Biochemist: A leucine on one of the target's helices, ringed by binder side chains, marks this site on 5-formyltetrahydrofolate cyclo-ligase from Spirochaetales. Our design is a 93-residue minibinder.

The target sequence is: MDVKHVLRKELRNQAKLHTLDDFMQEDKLSCDALLQSHAYKTADRVFAFMPLASEVNIKEILEHCIADKHLALPVCNEDTSLSFYEVKHLDALSLGRHGILAPETTQVAVPTEKDILIVPALAYTRTGDRLGRGKGYYDRYLSTYPTILSIGMCRTYQLLQSIPTEAWDIRVSKVLCAGVFY

The starting binder is: MKVKKPEEFKEKVSDEELEELIENQKKEVDKAIKKYGDNEELLNYVDNAYFLLELYKEIQKAKGEKAPSLKDYVKRSGVFKEAVQAVEKAEKK

Structure prediction before any mutation:
Amino acid sequence: MDVKHVLRKELRNQAKLHTLDDFMQEDKLSCDALLQSHAYKTADRVFAFMPLASEVNIKEILEHCIADKHLALPVCNEDTSLSFYEVKHLDALSLGRHGILAPETTQVAVPTEKDILIVPALAYTRTGDRLGRGKGYYDRYLSTYPTILSIGMCRTYQLLQSIPTEAWDIRVSKVLCAGVFY
Amino acid sequence: MKVKKPEEFKEKVSDEELEELIENQKKEVDKAIKKYGDNEELLNYVDNAYFLLELYKEIQKAKGEKAPSLKDYVKRSGVFKEAVQAVEKAEKK
Repeated sequence: MDVKHVLRKELRNQAKLHTLDDFMQEDKLSCDALLQSHAYKTADRVFAFMPLASEVNIKEILEHCIADKHLALPVCNEDTSLSFYEVKHLDALSLGRHGILAPETTQVAVPTEKDILIVPALAYTRTGDRLGRGKGYYDRYLSTYPTILSIGMCRTYQLLQSIPTEAWDIRVSKVLCAGVFY
Repeated sequence: MKVKKPEEFKEKVSDEELEELIENQKKEVDKAIKKYGDNEELLNYVDNAYFLLELYKEIQKAKGEKAPSLKDYVKRSGVFKEAVQAVEKAEKK
């Protein structure tokens, strides 16, 4: 049994001990910290994600981006790549691959120095190692755009001391957990 | 689990009714995590249904009377239909 499989199982066991309400305060602290950060304030556009139940609830960040900046959201392509598209309204989202809400594909967004990327994962280390769902979408995207400022967001139970990594795994630039940047 | 079928939604709901729908679906997400934590696609569909109602709340705030009806919005997305099917499949086991 590989170590990543064991870690994913342990994380699922931890999730079962909680309700969504148990995370409301730490998710709020993390959203507030992101919105107050220099990275967010200087960025013109945020590449984000539609949060799943196990992920930091970044709904407040999505709303702020639409109101005050620009927002891009991903589409999972059949060839296992990600493409991001500009989003002006959240009412046009529909089901995409893997049961993920996806934007209309009308305006592709390609990262520039004026963008930041918020990266979902199952877990992070303080140094930016990331445990993904095993499909490699974000590893490939980060490899394609290695200079983008990437911010991993996780909950307290998802901040691990170590995560086994392969040579091709890409770290995020910063990790934000329970309102604290590492 | 009790995910609402698309045809069971009203065209219009009060703010109080919408909050109740949101809370009920949040509880269904909590149940899915506990019962079906290893089934990531089921969790995604059930959670999408919860998040869709949260988004509708914001759409209604922004557009008022110009917002689509709740029923039309739910049906257009396909999210509740998929969540119901995923739950039925998982419970048939």

What kind of evidence do we have?

Structural biologist: Every structure and binding effect here is computed, not measured.

Biochemist: That leucine is the target's L20. What does V29L do beside it, in the binder's helix 1?

Structural biologist: It scores below the starting design, which remains our baseline, the best design so far. Leucine keeps valine's contact with target L20 and reaches target A53, and binder E54 gains a salt bridge to target K59. However, binder I33 loses target A15, so the extra bulk may disturb neighboring packing.

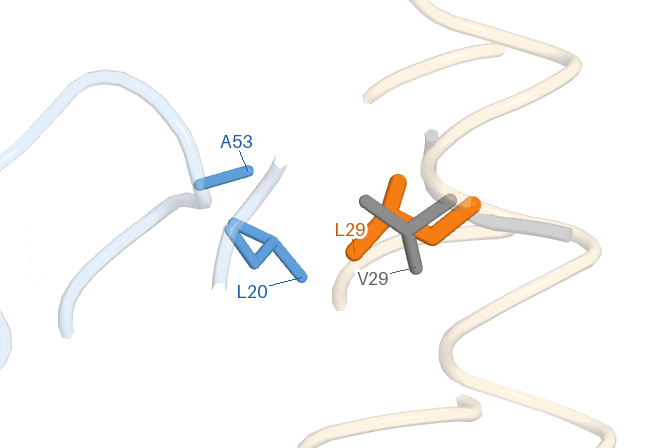
V29L with target L20 and A53; the old side chain is gray, the new one orange and target residues blue. Each close-up shows one of several predicted models, with close polar atoms joined by dashes; the text counts only contacts that most of the models share.

Biochemist: And E54D, in helix 2?

Structural biologist: Computed binding goes down sharply. Glutamate lies against target K59, whereas the aspartate variant has no reliable predicted placement. The charge is unchanged, which suggests that reach matters.

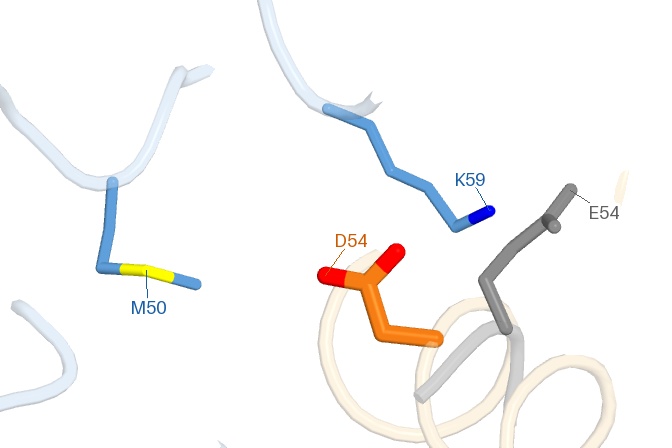
E54D laid onto the earlier design's pose, with target M50 and K59.

Biochemist: What about N44D, in the same helix?

Structural biologist: It comes out far behind in the prediction. Asparagine nestles against target L52 and G99 and hydrogen-bonds to the backbone of target H98. The variant's pose is uncertain, but aspartate would add charge to a snug spot and remove a hydrogen-bond donor, and either could be costly.

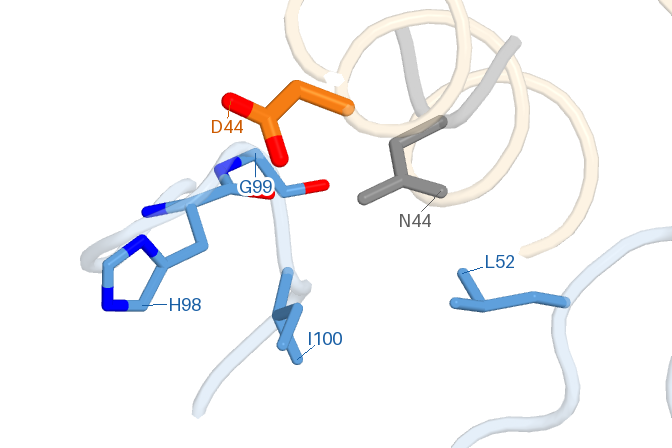
N44D laid onto the earlier design's pose, with target L52, H98, G99 and I100.

Biochemist: How does D38L fare, in the loop between those helices?

Structural biologist: It underperforms heavily in silico. Aspartate forms a salt bridge with target R12, which leucine cannot do, and no dependable complex emerges. That charge pair probably anchors the loop.

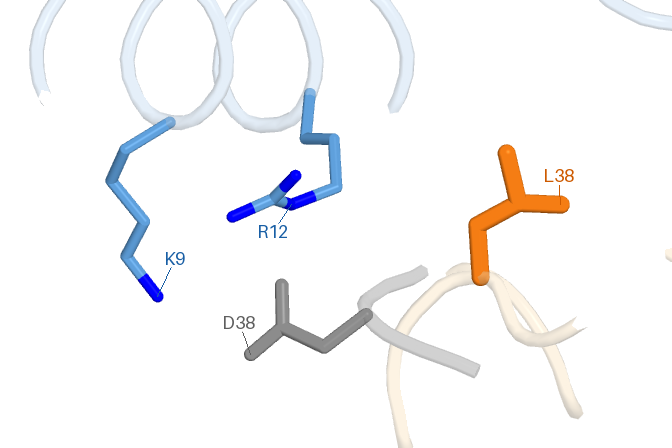
D38L laid onto the earlier design's pose, with target K9 and R12.

Biochemist: And E40Y, early in helix 2?

Structural biologist: This substitution scores far below the baseline. Glutamate pairs with target R133, while the tyrosine variant cannot be placed with confidence. A neutral ring seems a poor replacement for that salt bridge.

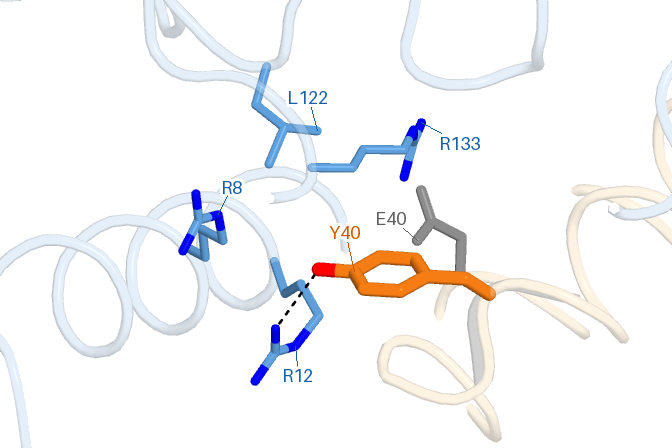
E40Y with target R8, R12, L122 and R133.

Biochemist: Farther along helix 2, what happens with E58S?

Structural biologist: Computed binding goes up, and this becomes the baseline. Glutamate forms a salt bridge with target K59 but also presses against target E63, a like charge. Small, neutral serine hydrogen-bonds to both. Binder E54 adds a salt bridge and a backbone hydrogen bond to target K59, and binder L55 meets target M50. Relief of repulsion is a likely reason for the gain.

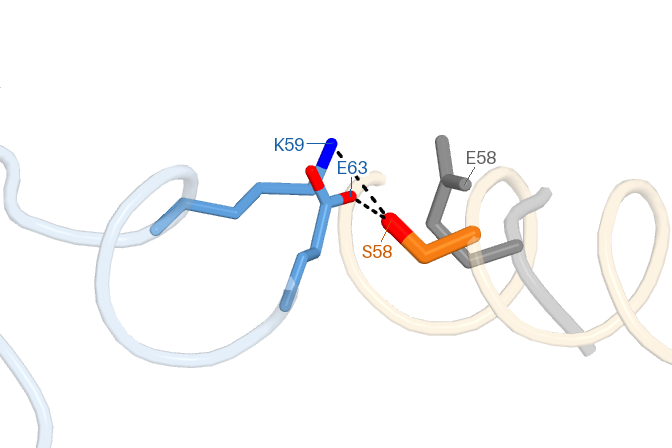
E58S with target K59 and E63.

Biochemist: What does K93Q do, at the binder's C-terminus?

Structural biologist: It scores level with the baseline and is not kept. Neither side chain makes lasting contact with the target.

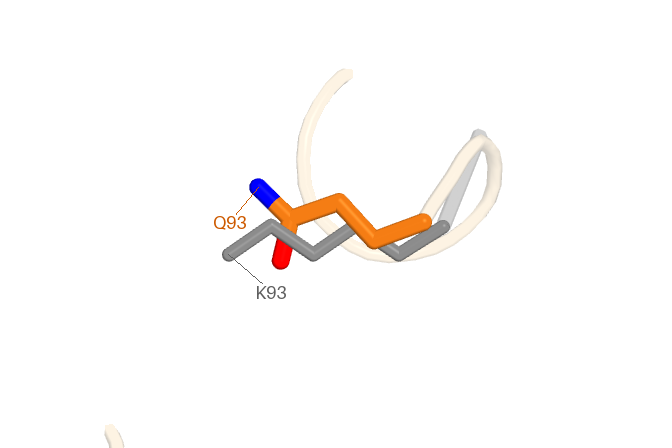
K93Q, with no target residue close enough to draw.

Biochemist: And K63L, late in helix 2?

Structural biologist: That trial comes out behind in the prediction. Lysine forms a salt bridge with target D91, while leucine finds no consistent partner, so the missing charge pair plausibly explains it.

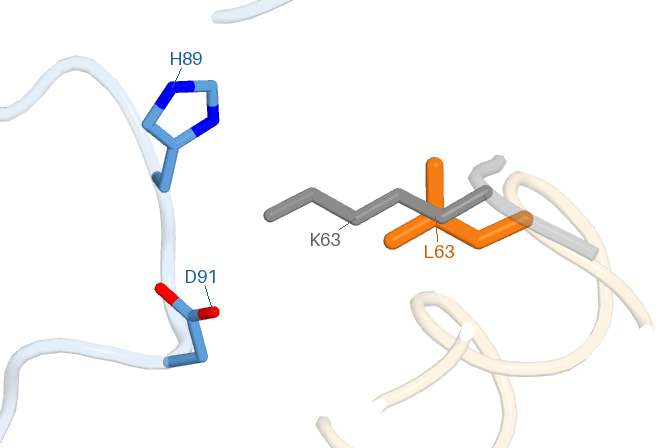
K63L with target H89 and D91.

Biochemist: How about reversing a charge in helix 1, with K34E?

Structural biologist: Computed binding hardly moves, so K34 stays. Both residues only graze target K16, apparently too lightly for their charge to matter.

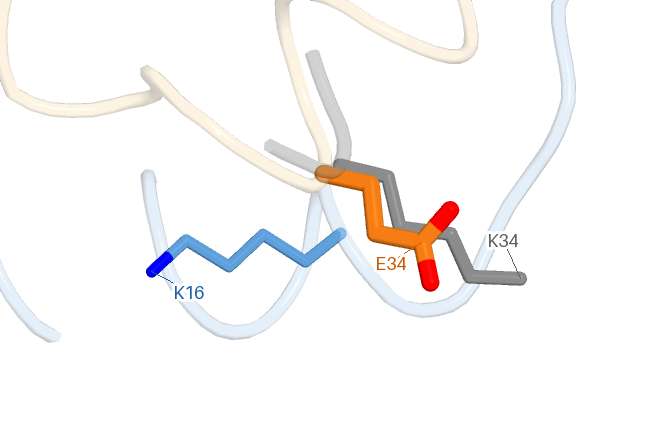
K34E with target K16.

Biochemist: Back at binder position 63, what about K63R?

Structural biologist: It roughly ties in silico, and lysine is retained. Arginine preserves the salt bridge to target D91. Taken with the leucine result, this suggests that the position needs a positive charge and accepts either shape.

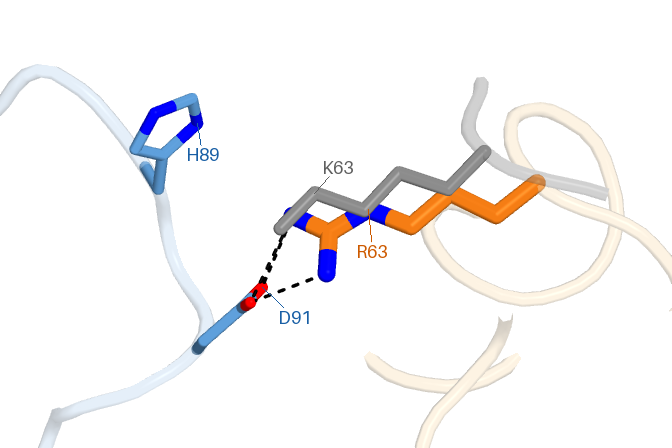
K63R with target H89 and D91.

Biochemist: What does D38Y do in the binder's loop?

Structural biologist: It underperforms the baseline in silico. Tyrosine trades the salt bridge for packing against target R12, A15, A53 and S54, and binder L43 gains target A53. Meanwhile, binder I33 loses target A15, binder D47 loses target L52, and binder E54 loses its backbone hydrogen bond to target K59. The drop is smaller than with leucine, so the ring's packing may partly offset the lost charge.

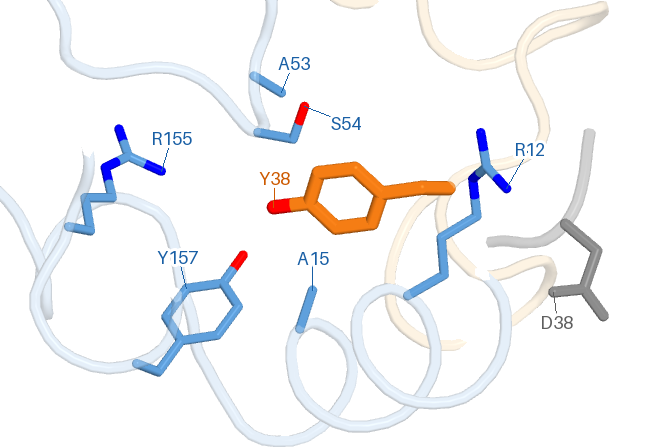
D38Y, with the old binder laid onto the new pose, beside target R12, A15, A53, S54, R155 and Y157.

Biochemist: And D47Y, in helix 2?

Structural biologist: It comes out ahead in the prediction and joins E58S in the baseline. Aspartate touches target L52 and A53 and hydrogen-bonds to the latter's backbone. Tyrosine gives up that bond but spreads across target L20, P51, L52 and A53, a nonpolar patch that probably suits a ring better than a carboxylate. Elsewhere, binder Y73 gains a hydrogen bond to the backbone of target L90, although binder E54 loses its salt bridge and backbone hydrogen bond to target K59, and binder L55 leaves target M50.

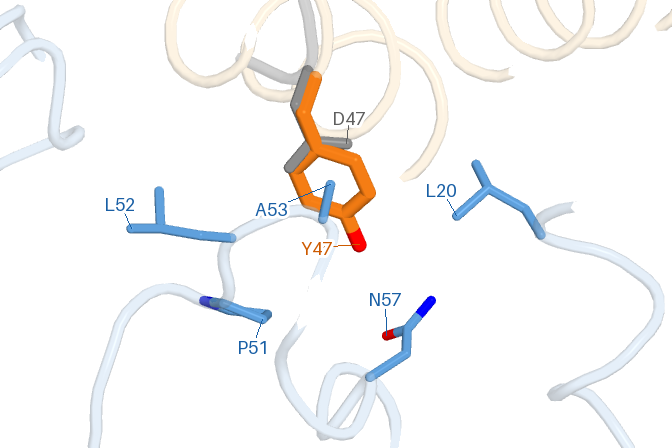
D47Y with target L20, P51, L52, A53 and N57.

Biochemist: The binder has its own L52, in helix 2. What does L52V do?

Structural biologist: Computed binding holds steady, and the substitution is left out. Leucine has no persistent target contact, while valine touches target L101. Binder R76 loses its salt bridge to target E104, so the changes may cancel.

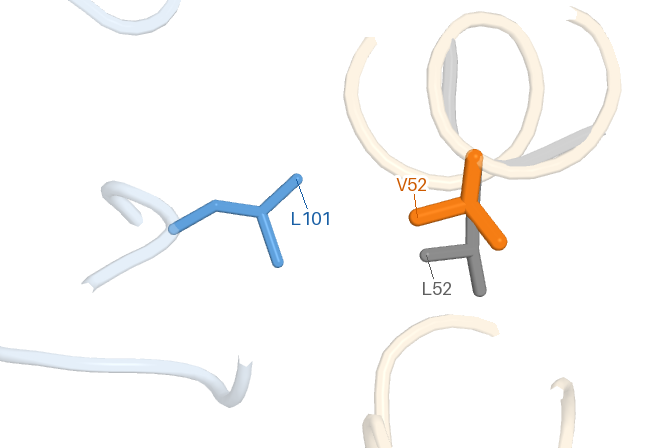
Binder L52V with target L101.

Biochemist: What about G37D, in the loop after helix 1?

Structural biologist: It scores about even with the baseline, so glycine remains. Glycine only brushes target R12 and K16, whereas aspartate rests against both and forms salt bridges with them. The contacts do not explain why no gain follows.

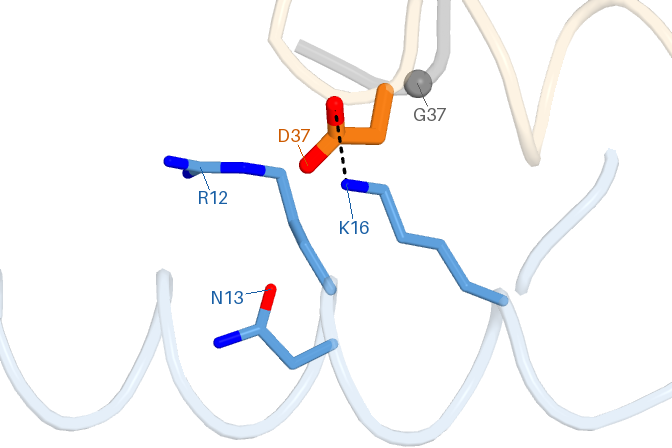
G37D with target R12, N13 and K16.

Biochemist: How does Y47M compare?

Structural biologist: The prediction is about the same, and tyrosine stays. Methionine keeps target L52 and A53 but lacks the ring's contacts with target L20 and P51. Tyrosine's advantage over aspartate may therefore owe more to replacing a charge with nonpolar surface than to its wider reach.

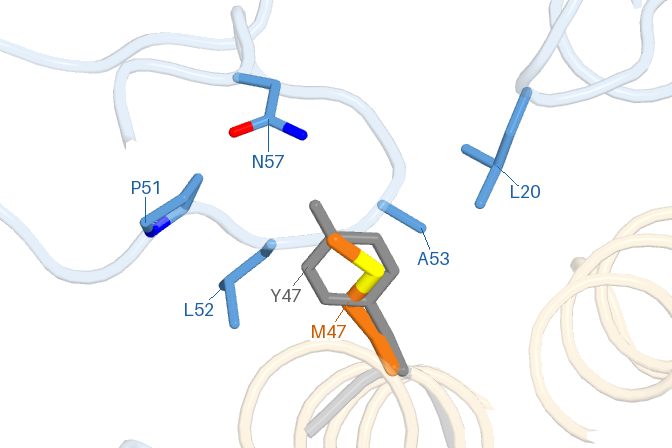
Y47M with target L20, P51, L52, A53 and N57.

Biochemist: And D38Y, now that the binder carries Y47?

Structural biologist: Computed binding goes down again. In this baseline, aspartate pairs with both K9 and R12 of the target, and tyrosine instead lies against target R12, A15, A53 and S54. Binder I33 loses target A15 and K16, while binder R76 exchanges contact with target A92 for a hydrogen bond to the backbone of target D91. This basic patch appears to prefer an acid in either background.

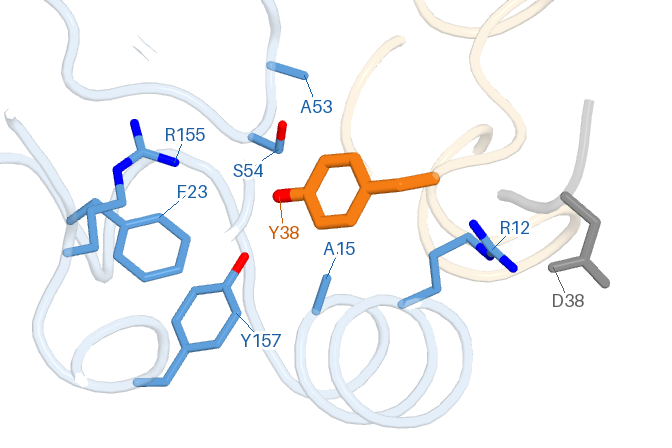
D38Y, with the old binder laid onto the new pose, beside target R12, A15, F23, A53, S54, R155 and Y157.

Biochemist: What happens with E82D, in helix 4?

Structural biologist: It performs on a par with the baseline in silico and is not adopted. Either acid leans on target L95, and although binder V79 loses that same partner, the shortening seems tolerated.

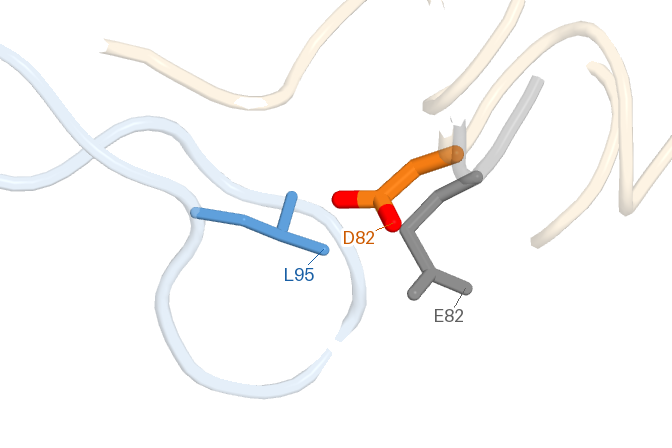
E82D with target L95.

Biochemist: And Y45H, in helix 2?

Structural biologist: Neither version comes out ahead in the prediction, so Y45 stays. Tyrosine sits against target L95 and G99, which histidine only skims. Binder E54 regains its salt bridge and backbone hydrogen bond to target K59, while binder Y73 loses its hydrogen bond to target L90, perhaps an even trade overall.

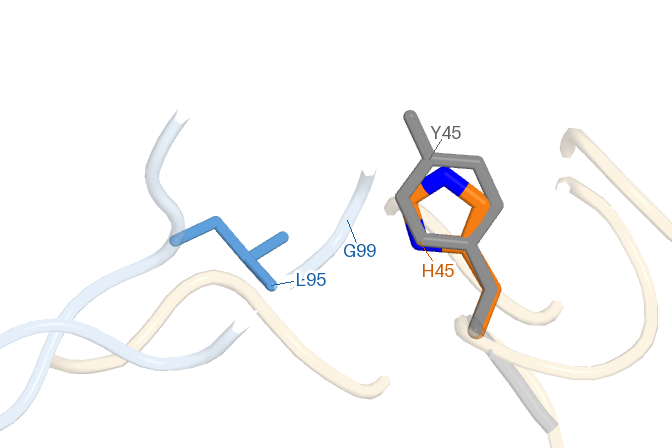
Y45H with target L95 and G99.

Biochemist: Which design is best overall?

Structural biologist: The one carrying E58S and D47Y. It scores far above the start, and its interface is predicted with confidence.

Its sequence is: MKVKKPEEFKEKVSDEELEELIENQKKEVDKAIKKYGDNEELLNYVYNAYFLLELYKSIQKAKGEKAPSLKDYVKRSGVFKEAVQAVEKAEKK

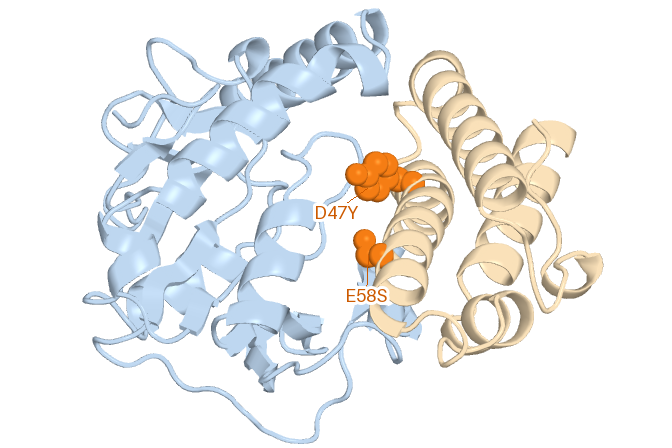
The whole final complex, with the target pale blue, the binder pale orange, and the side chains changed by E58S and D47Y as orange spheres.

Biochemist: So what does this target want from a binder?

Structural biologist: The predictions favor a nonpolar center flanked by matched charges. At the center, binder position 47 does well with tyrosine or methionine against target L52 and A53. Binder V29 and Y50 cover target L20, and binder F51 meets target M50, P51, K59 and L62. The binder's N44 and N48 hydrogen-bond to the target backbone at H98 and G99. Binder N48, Y50 and F51 are never varied, so their roles rest on modelled contacts alone.

Around that center, the predictions favor acids at binder 38 and 40, facing the target's K9, R12 and R133, and lysine or arginine at binder 63, facing target D91. Near target K59, they prefer glutamate's length at binder 54 and a small, neutral hydrogen-bonding residue, serine, at binder 58.

They disfavor aspartate at binder 44, 47 or 54, leucine at binder 29, an acid beside target E63, and uncharged replacements for the salt bridges at binder 38, 40 and 63. Extra contacts alone, as at binder 37 and 38, do not ensure better computed binding.